Designing a minibinder against the lipoprotein GldH

The target is GldH, a gliding motility lipoprotein from Bacteroidia, and the sequence used may cover just one domain of it.

Target sequence: MKANKILAVFLLIGILASCNRNEVYFDYRTVDAGGWSKDSLQVYNIDVKDSISKFNIYLHVRHYGTYPYQNLWMFIDYKDMKDSIPKHDTIECYLADEYGKWIGNGTGALRELPVFIRKNVQFPSGGKYQISIRHGMRDSLLTGINKIGIRVEKSE

Starting binder, 68 residues: GPLGNEAEPDFTDEDMARLVDQFLEEVEDDEETPDEAAAYRARLYAAGDSAEQTAVIREYRLFRKSLQ

Co-folded model of the target and the binder:
Amino acid sequence: MKANKILAVFLLIGILASCNRNEVYFDYRTVDAGGWSKDSLQVYNIDVKDSISKFNIYLHVRHYGTYPYQNLWMFIDYKDMKDSIPKHDTIECYLADEYGKWIGNGTGALRELPVFIRKNVQFPSGGKYQISIRHGMRDSLLTGINKIGIRVEKSE
Amino acid sequence: GPLGNEAEPDFTDEDMARLVDQFLEEVEDDEETPDEAAAYRARLYAAGDSAEQTAVIREYRLFRKSLQ
């Protein structure tokens, strides 16, 4: 193999090694432009066939600079399709620090903050799972949220 | 940004019960700081309303984060 082809093979191997092979799900729900109703669920249907590995689950909050609070409370329900008893999380995350500076990544109109919500969980039956999220703020219609995402990746 | 605007939640009794149940599981699973976890649990049971309960839970979670 000539030197140029050997270099190309190494570059291709490097590109493939940089891919996130551990991510099994990442999707967003767009919050209505008029706001996030307290009664509205953001729902994620996840098909995880691997019943052996452990996974980490992240929640992503993408928000405008018009979001009115430093914090965001959320209720998260997890449902195993073979188990009718849902597990749940109630979390508080901070989108801004004590000085009102946005914590999330971005420049301009939008910031996005990843929130680590579950570590090293298994899907013992394998198959389809549902995650549902609603906000826990006092507002019946919460303004300033653009998207809510769920990311699931295999633990290292 | 939202300087000084930390919102207190307005949880229903059911929502508050869910938060308390999750906190009690976190405390029960705490093998690293069991004495501190027990103290936070005692403070939760001594709390006079849901706002005090929420504050206790927030403090425990911040304490745990500070150990990382």

The site is a stretch of the target's strands bearing the aromatics Trp73, Phe75 and Tyr94 and the charged Asp77, Glu92 and Arg134, together with loops that include Tyr69, Gln70, Gly100 and Trp102. The binder meets it with an N-terminal loop and its first and third helices. Nothing here is measured: all structures and effects on binding are a model's predictions.

Each trial mutates the best binder so far, called the parent. Residues named with numbers of 67 or higher are the target's, and the rest are the binder's.

Q: What does E6R do in the binder's N-terminal loop?

A: Glu6 packs on and hydrogen bonds to the target's Tyr94, bonds to Gln70 through its backbone, and lies near the like-charged Glu92. The mutant comes out ahead in the prediction and becomes the parent. Arg6 keeps the Tyr94 and Gln70 contacts and adds packing on Asn71. It forms no salt bridge with Glu92, so the gain probably comes from relieving repulsion.

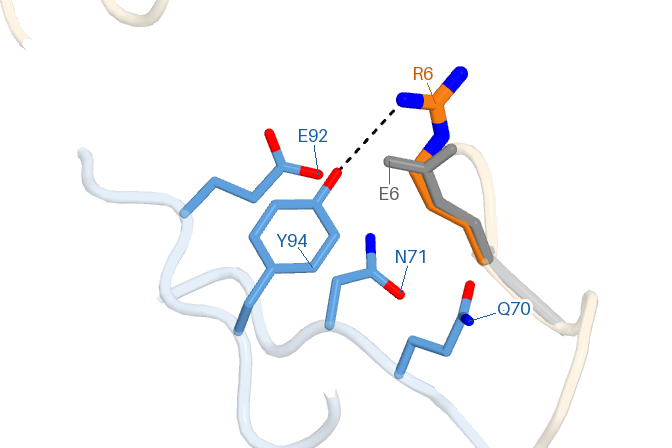
E6R near the target's Gln70, Asn71, Glu92 and Tyr94, with the old side chain gray, the new one orange and target residues blue. Here and below, any dashes link polar atoms that lie close in one sampled model; some don't hold up in repeat predictions, and the text doesn't count them.

Q: How do P2L and R6Y fare together?

A: Pro2, in the same loop, rests on the target's Tyr69, Gln70, Ala96, Gly100 and Trp102, while Arg6 touches Gln70, Asn71 and Tyr94. The pair is disfavored by the calculation. Leu2 packs on Pro68 and makes a backbone bond with Gly100, and Tyr6 keeps the packing but loses both hydrogen bonds. This trial cannot assign the loss to either mutation.

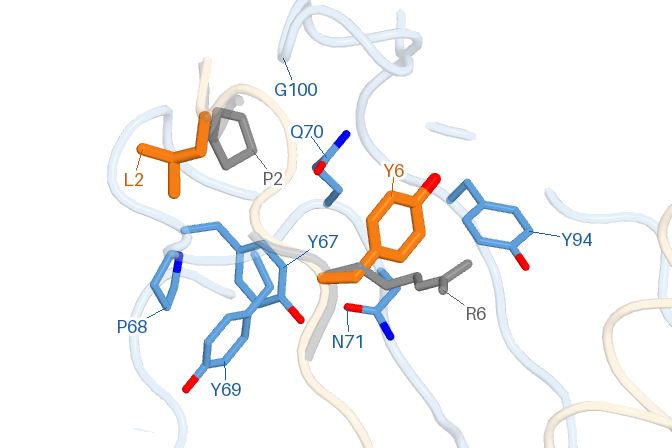
P2L and R6Y with the target's Pro68, Tyr69, Gln70, Asn71, Tyr94 and Gly100.

Q: What about P2L alone?

A: This again replaces the proline that lies against the target's loops. Predicted binding is about the same, and the parent stays. Leu2 finds no lasting contact, while Asn5 gains a backbone hydrogen bond to Gln70. The proline's packing appears dispensable.

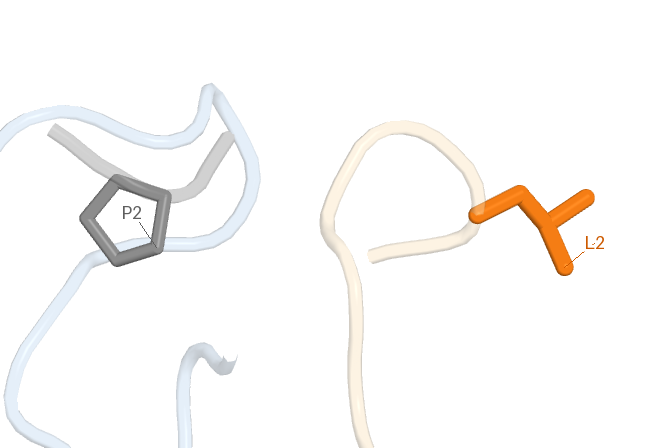
P2L, with the old binder overlaid on the new pose and no target residue near enough to draw.

Q: What happens with T54I in the third helix?

A: Thr54 packs against the target's Trp73. The mutant is expected to be a stronger binder, and Ile54 is carried forward alongside Arg6. Its partner is still Trp73, but a larger, wholly nonpolar side chain probably suits the indole ring better. Isoleucine also tends to fit helices better than threonine.

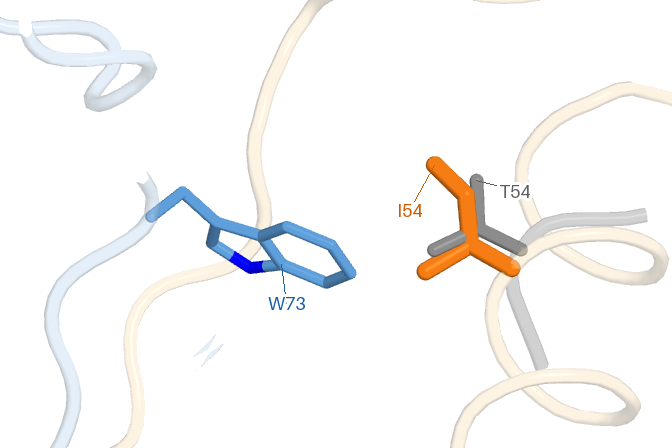
T54I beside the target's Trp73.

Q: What does D15G do in the first helix?

A: Asp15 packs on the target's Phe75 and forms a salt bridge with Arg134. The mutant falls far behind in the prediction. Gly15 only grazes Phe75 and Thr90, and the salt bridge is gone. Losing both the charge pair and the packing is the likely cause, though glycine may also loosen the helix.

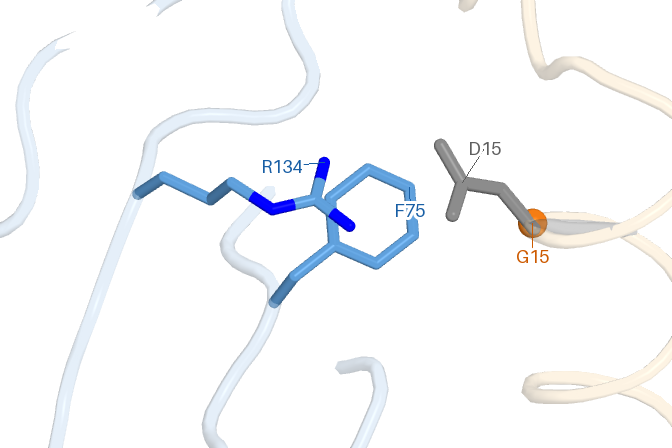
D15G with the target's Phe75 and Arg134.

Q: What follows from combining F11R and R61K?

A: Phe11, in the loop before the first helix, packs on the target's Trp73, Phe75 and Gly136. Arg61, in the third helix, hydrogen bonds to the backbone of Thr90. Predicted binding is much weaker, and the binder's placement is too uncertain to describe new contacts. Putting a charge on an aromatic patch is a plausible cause, but neither mutation is tested alone.

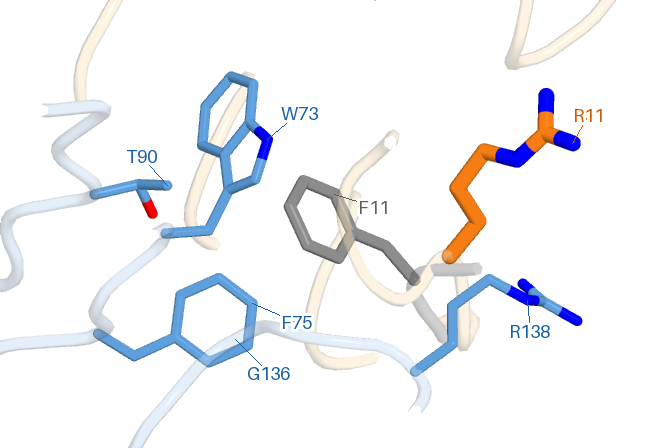
F11R with the target's Trp73, Phe75, Thr90, Gly136 and Arg138.

Q: How does R6Y behave by itself?

A: Arg6 packs on the target's Asn71 and Tyr94 and hydrogen bonds to Gln70 and Tyr94. The mutant comes out level with the parent, which is kept. Tyr6 retains the packing and hydrogen bonds to Glu92 instead, so a positive charge seems unnecessary here. Neither P2L nor R6Y does evident harm alone, although this parent now carries Ile54, and the contacts do not clearly explain their joint loss.

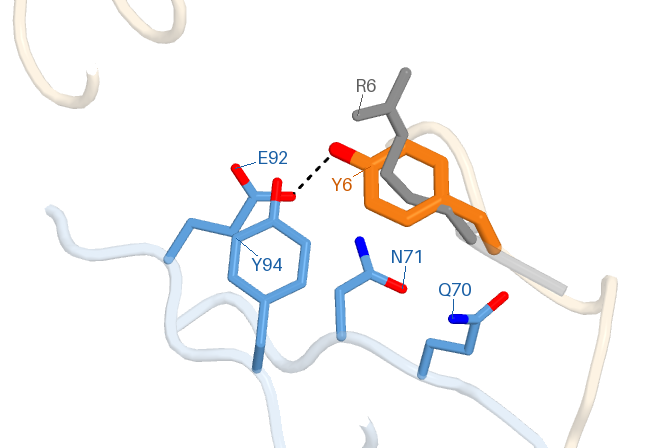
R6Y with the target's Gln70, Asn71, Glu92 and Tyr94.

Q: What is the effect of L3A?

A: Leu3, in the N-terminal loop, leans on the target's Tyr99. The calculation has no real preference, so leucine stays. Ala3 still reaches Tyr99, and the loop's backbone trades a bond with Gly100 for bonds with Glu98 and Gln70. Leucine's extra bulk apparently adds little.

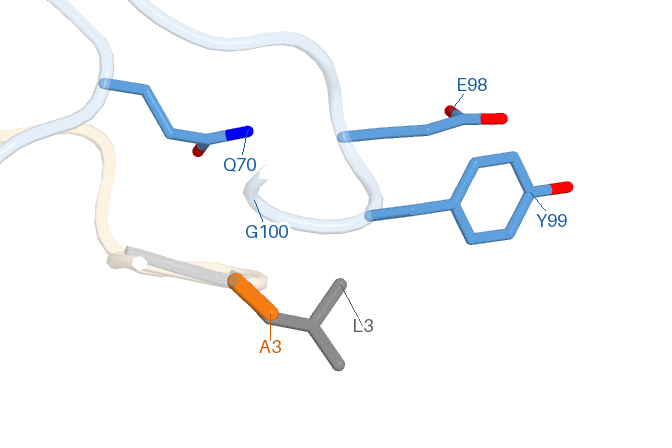
L3A with the target's Gln70, Glu98, Tyr99 and Gly100.

Q: What does G1V do at the tip of the chain?

A: Gly1 makes a backbone hydrogen bond with the target's Gly100. Predicted binding is essentially unchanged, and the mutation is not kept. Val1 holds that bond and packs on Tyr69, Gln70, Gly100 and Trp102, but Pro2 lets go of Tyr69, Gln70 and Ala96. One residue seems simply to take over from its neighbor.

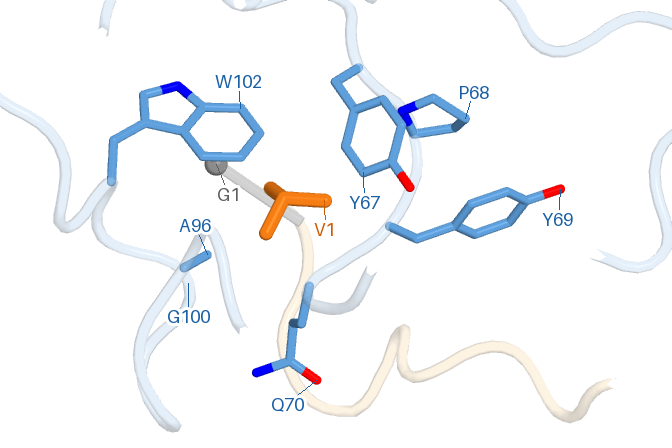
G1V with the target's Tyr69, Gln70, Ala96, Gly100 and Trp102.

Q: And P2A?

A: Pro2 spans the target's loops from Tyr69 and Gln70 to Gly100 and Trp102. The mutant is about equal by the score, leaving the parent in place. Ala2 packs on Gln70 and Trp102 and takes over the backbone bond to Gly100 from Gly1. As with leucine, the loop seems to adjust at little cost.

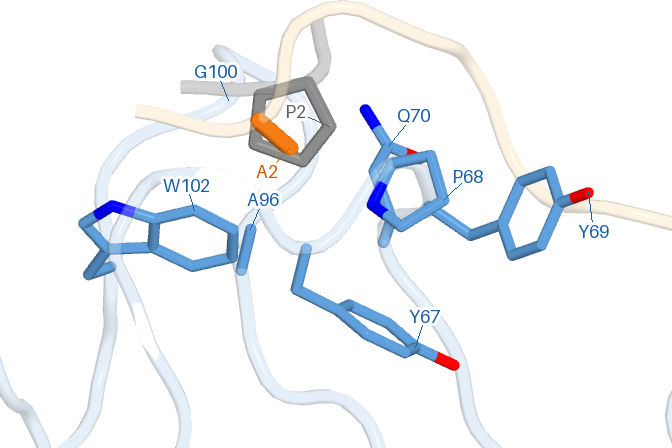
P2A with the target's Tyr69, Gln70, Ala96, Gly100 and Trp102.

Q: What happens with R58Q in the third helix?

A: Arg58 forms a salt bridge with the target's Glu92 and a hydrogen bond to Tyr94. The mutant is expected to be a far weaker binder. Gln58 hydrogen bonds to Glu92 and packs on Trp73, while Leu19 loses its hold on Trp73. Arg6 picks up a salt bridge with Glu92 without rescuing the design, which suggests that the charge matters specifically at position 58.

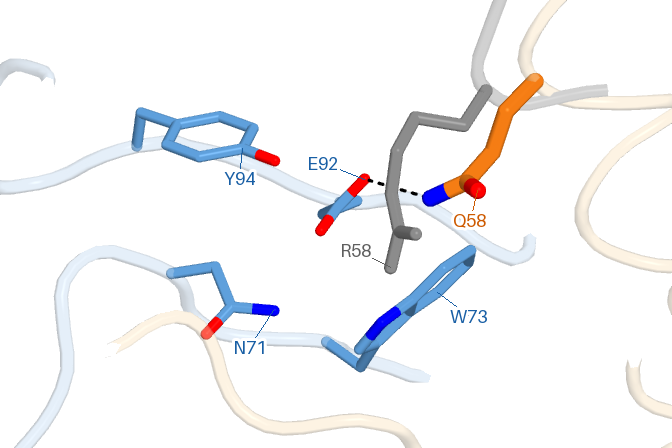
R58Q with the target's Asn71, Trp73, Glu92 and Tyr94.

Q: How does G4L fare?

A: Gly4, in the N-terminal loop, only brushes the target's Gln70. The prediction shows no clear difference, and glycine remains. Leu4 packs on Pro68, Tyr69 and Trp102 and bonds to Gln70 through its backbone, but Gly1 and Pro2 give up contacts. The gains and losses probably cancel.

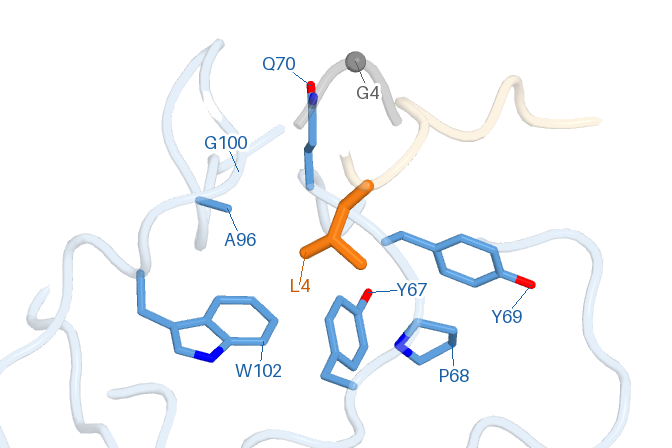
G4L with the target's Pro68, Tyr69, Gln70 and Trp102, the old binder overlaid on the new pose.

Q: What does N5Q do one residue along?

A: Asn5 packs on the target's Tyr69 and hydrogen bonds to the backbones of Pro68 and Gln70. The calculation rates the mutant about even with the parent, which stands. Gln5 makes only glancing contact with Tyr69 and Gln70, and Arg6 loses its backbone bond to Gln70. These bonds may be worth little because water can replace them.

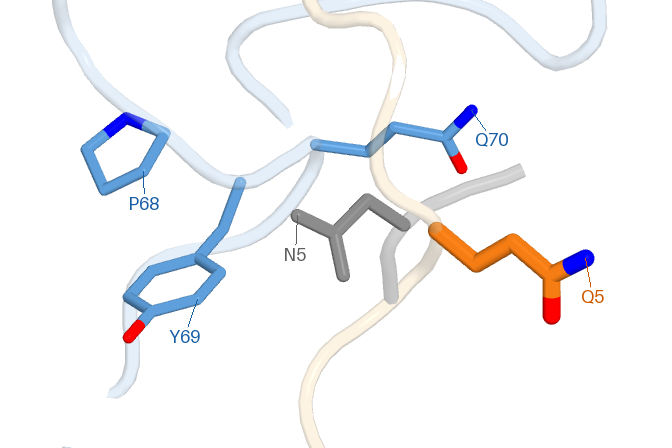
N5Q with the target's Pro68, Tyr69 and Gln70.

Q: What about G1L together with P2N?

A: Gly1 bonds to the target's Gly100, and Pro2 packs on the surrounding loops. Predicted binding hardly moves, and neither mutation is kept. Leu1 has no persistent contact, Asn2 just skims Pro68, and Leu3 leaves Tyr99. That the tip can largely detach suggests it contributes little.

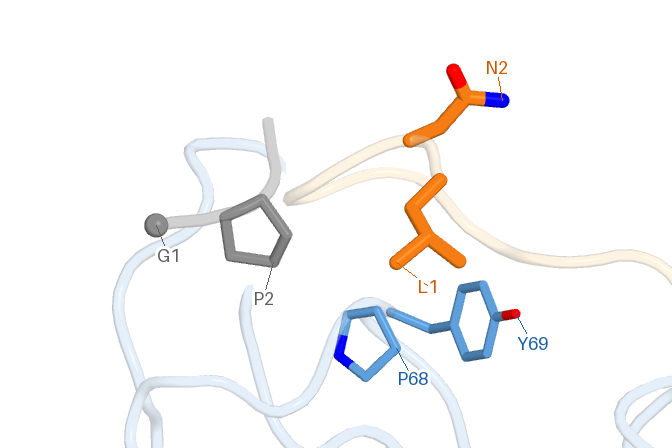
G1L and P2N with the target's Pro68 and Tyr69, the old binder overlaid on the new pose.

Q: What is the effect of Q22A in the first helix?

A: Gln22 packs on the target's Asp89 and hydrogen bonds to it and to the backbone of Thr90. The mutant ties with the parent in the prediction and is set aside. Ala22 scarcely reaches Thr90, while the binder's Glu25 gains a salt bridge with the target's Arg118. Either that compensates or the glutamine's bonds count for little.

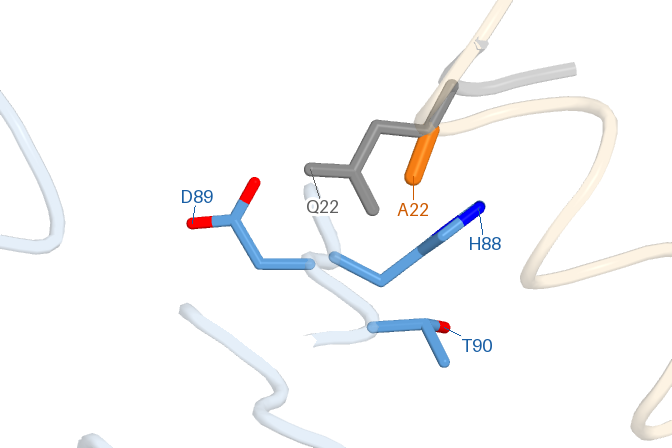
Q22A with the target's His88, Asp89 and Thr90.

Q: What does R6E do now that Ile54 is present?

A: This restores the starting residue in place of the arginine that touches the target's Gln70, Asn71 and Tyr94. The mutant is inferior by the score. Glu6 keeps the Gln70 and Tyr94 contacts, but loses Asn71 and again sits near Glu92. Since arginine and tyrosine do about equally well, avoiding a negative charge looks like the main requirement.

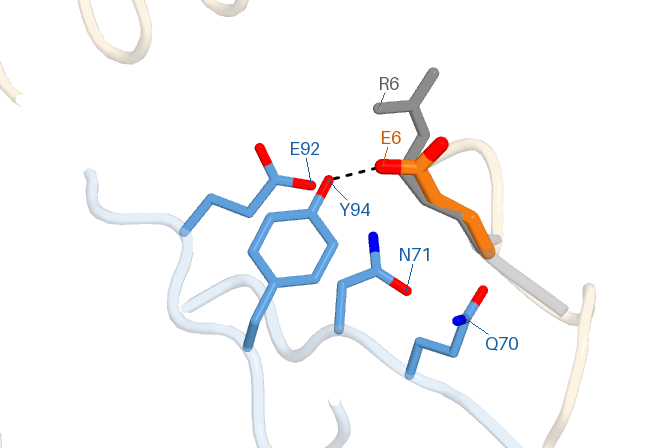
R6E with the target's Gln70, Asn71, Glu92 and Tyr94.

Q: How do D15E and R61W fare together?

A: Asp15 packs on the target's Phe75 and pairs with Arg134, and Arg61 hydrogen bonds to the backbone of Thr90. The double mutant is favored by the calculation and becomes the parent. Glu15 keeps both of aspartate's contacts, and Trp61 trades the hydrogen bond for packing on Trp73. Leu19 loses Trp73, and Gln22 its hydrogen bond to Asp89. Aromatic packing or glutamate's longer reach and helix preference could each help, and their shares cannot be separated.

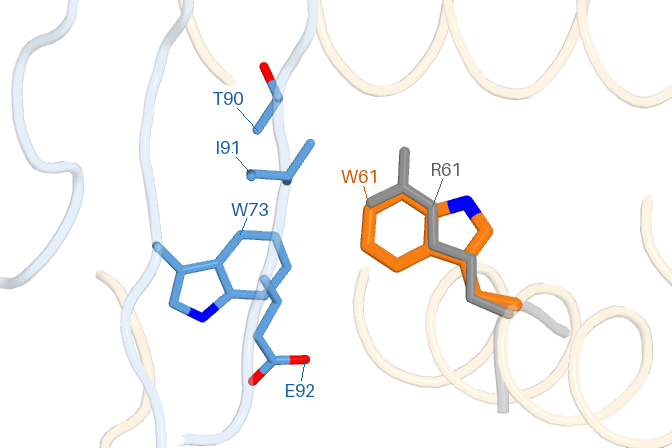
R61W with the target's Trp73, Thr90, Ile91 and Glu92.

The best design overall carries E6R, D15E, T54I and R61W. It comes out far ahead of the starting binder in the prediction, with a confidently modelled interface.

Final sequence: GPLGNRAEPDFTDEEMARLVDQFLEEVEDDEETPDEAAAYRARLYAAGDSAEQIAVIREYWLFRKSLQ

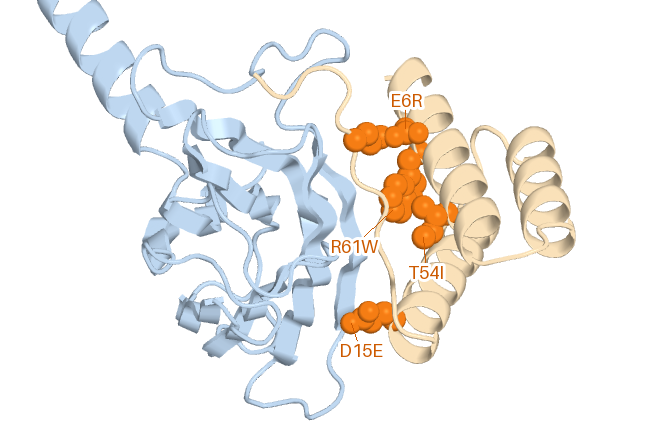
The final complex, with the target pale blue, the binder pale orange and the side chains that differ from the start as orange spheres.

For this target, the predictions favor nonpolar cover for Trp73 and Phe75, flanked by matched charges. Binder position 54 does better with isoleucine than threonine. The best design also packs Pro9, Phe11 and Trp61 on Trp73, although Pro9 is never varied and the evidence for the other two comes only from paired mutations.

The calculation favors an acidic side chain at position 15, reaching the target's Arg134, and arginine at position 58, facing Glu92. Position 6 takes arginine or tyrosine against Asn71 and Tyr94. The binder's Arg18 also pairs with the target's Asp77, but its importance is untested.

The predictions argue against a negative charge at position 6, glycine at 15, glutamine at 58, and the combination of F11R with R61K. Positions 1 to 5 and 22 tolerate each single mutation tried without a predicted gain, though P2L is disfavored when paired with R6Y. The modelled interface seems to rest mainly on the target's strands, around Trp73, Phe75, Glu92 and Arg134.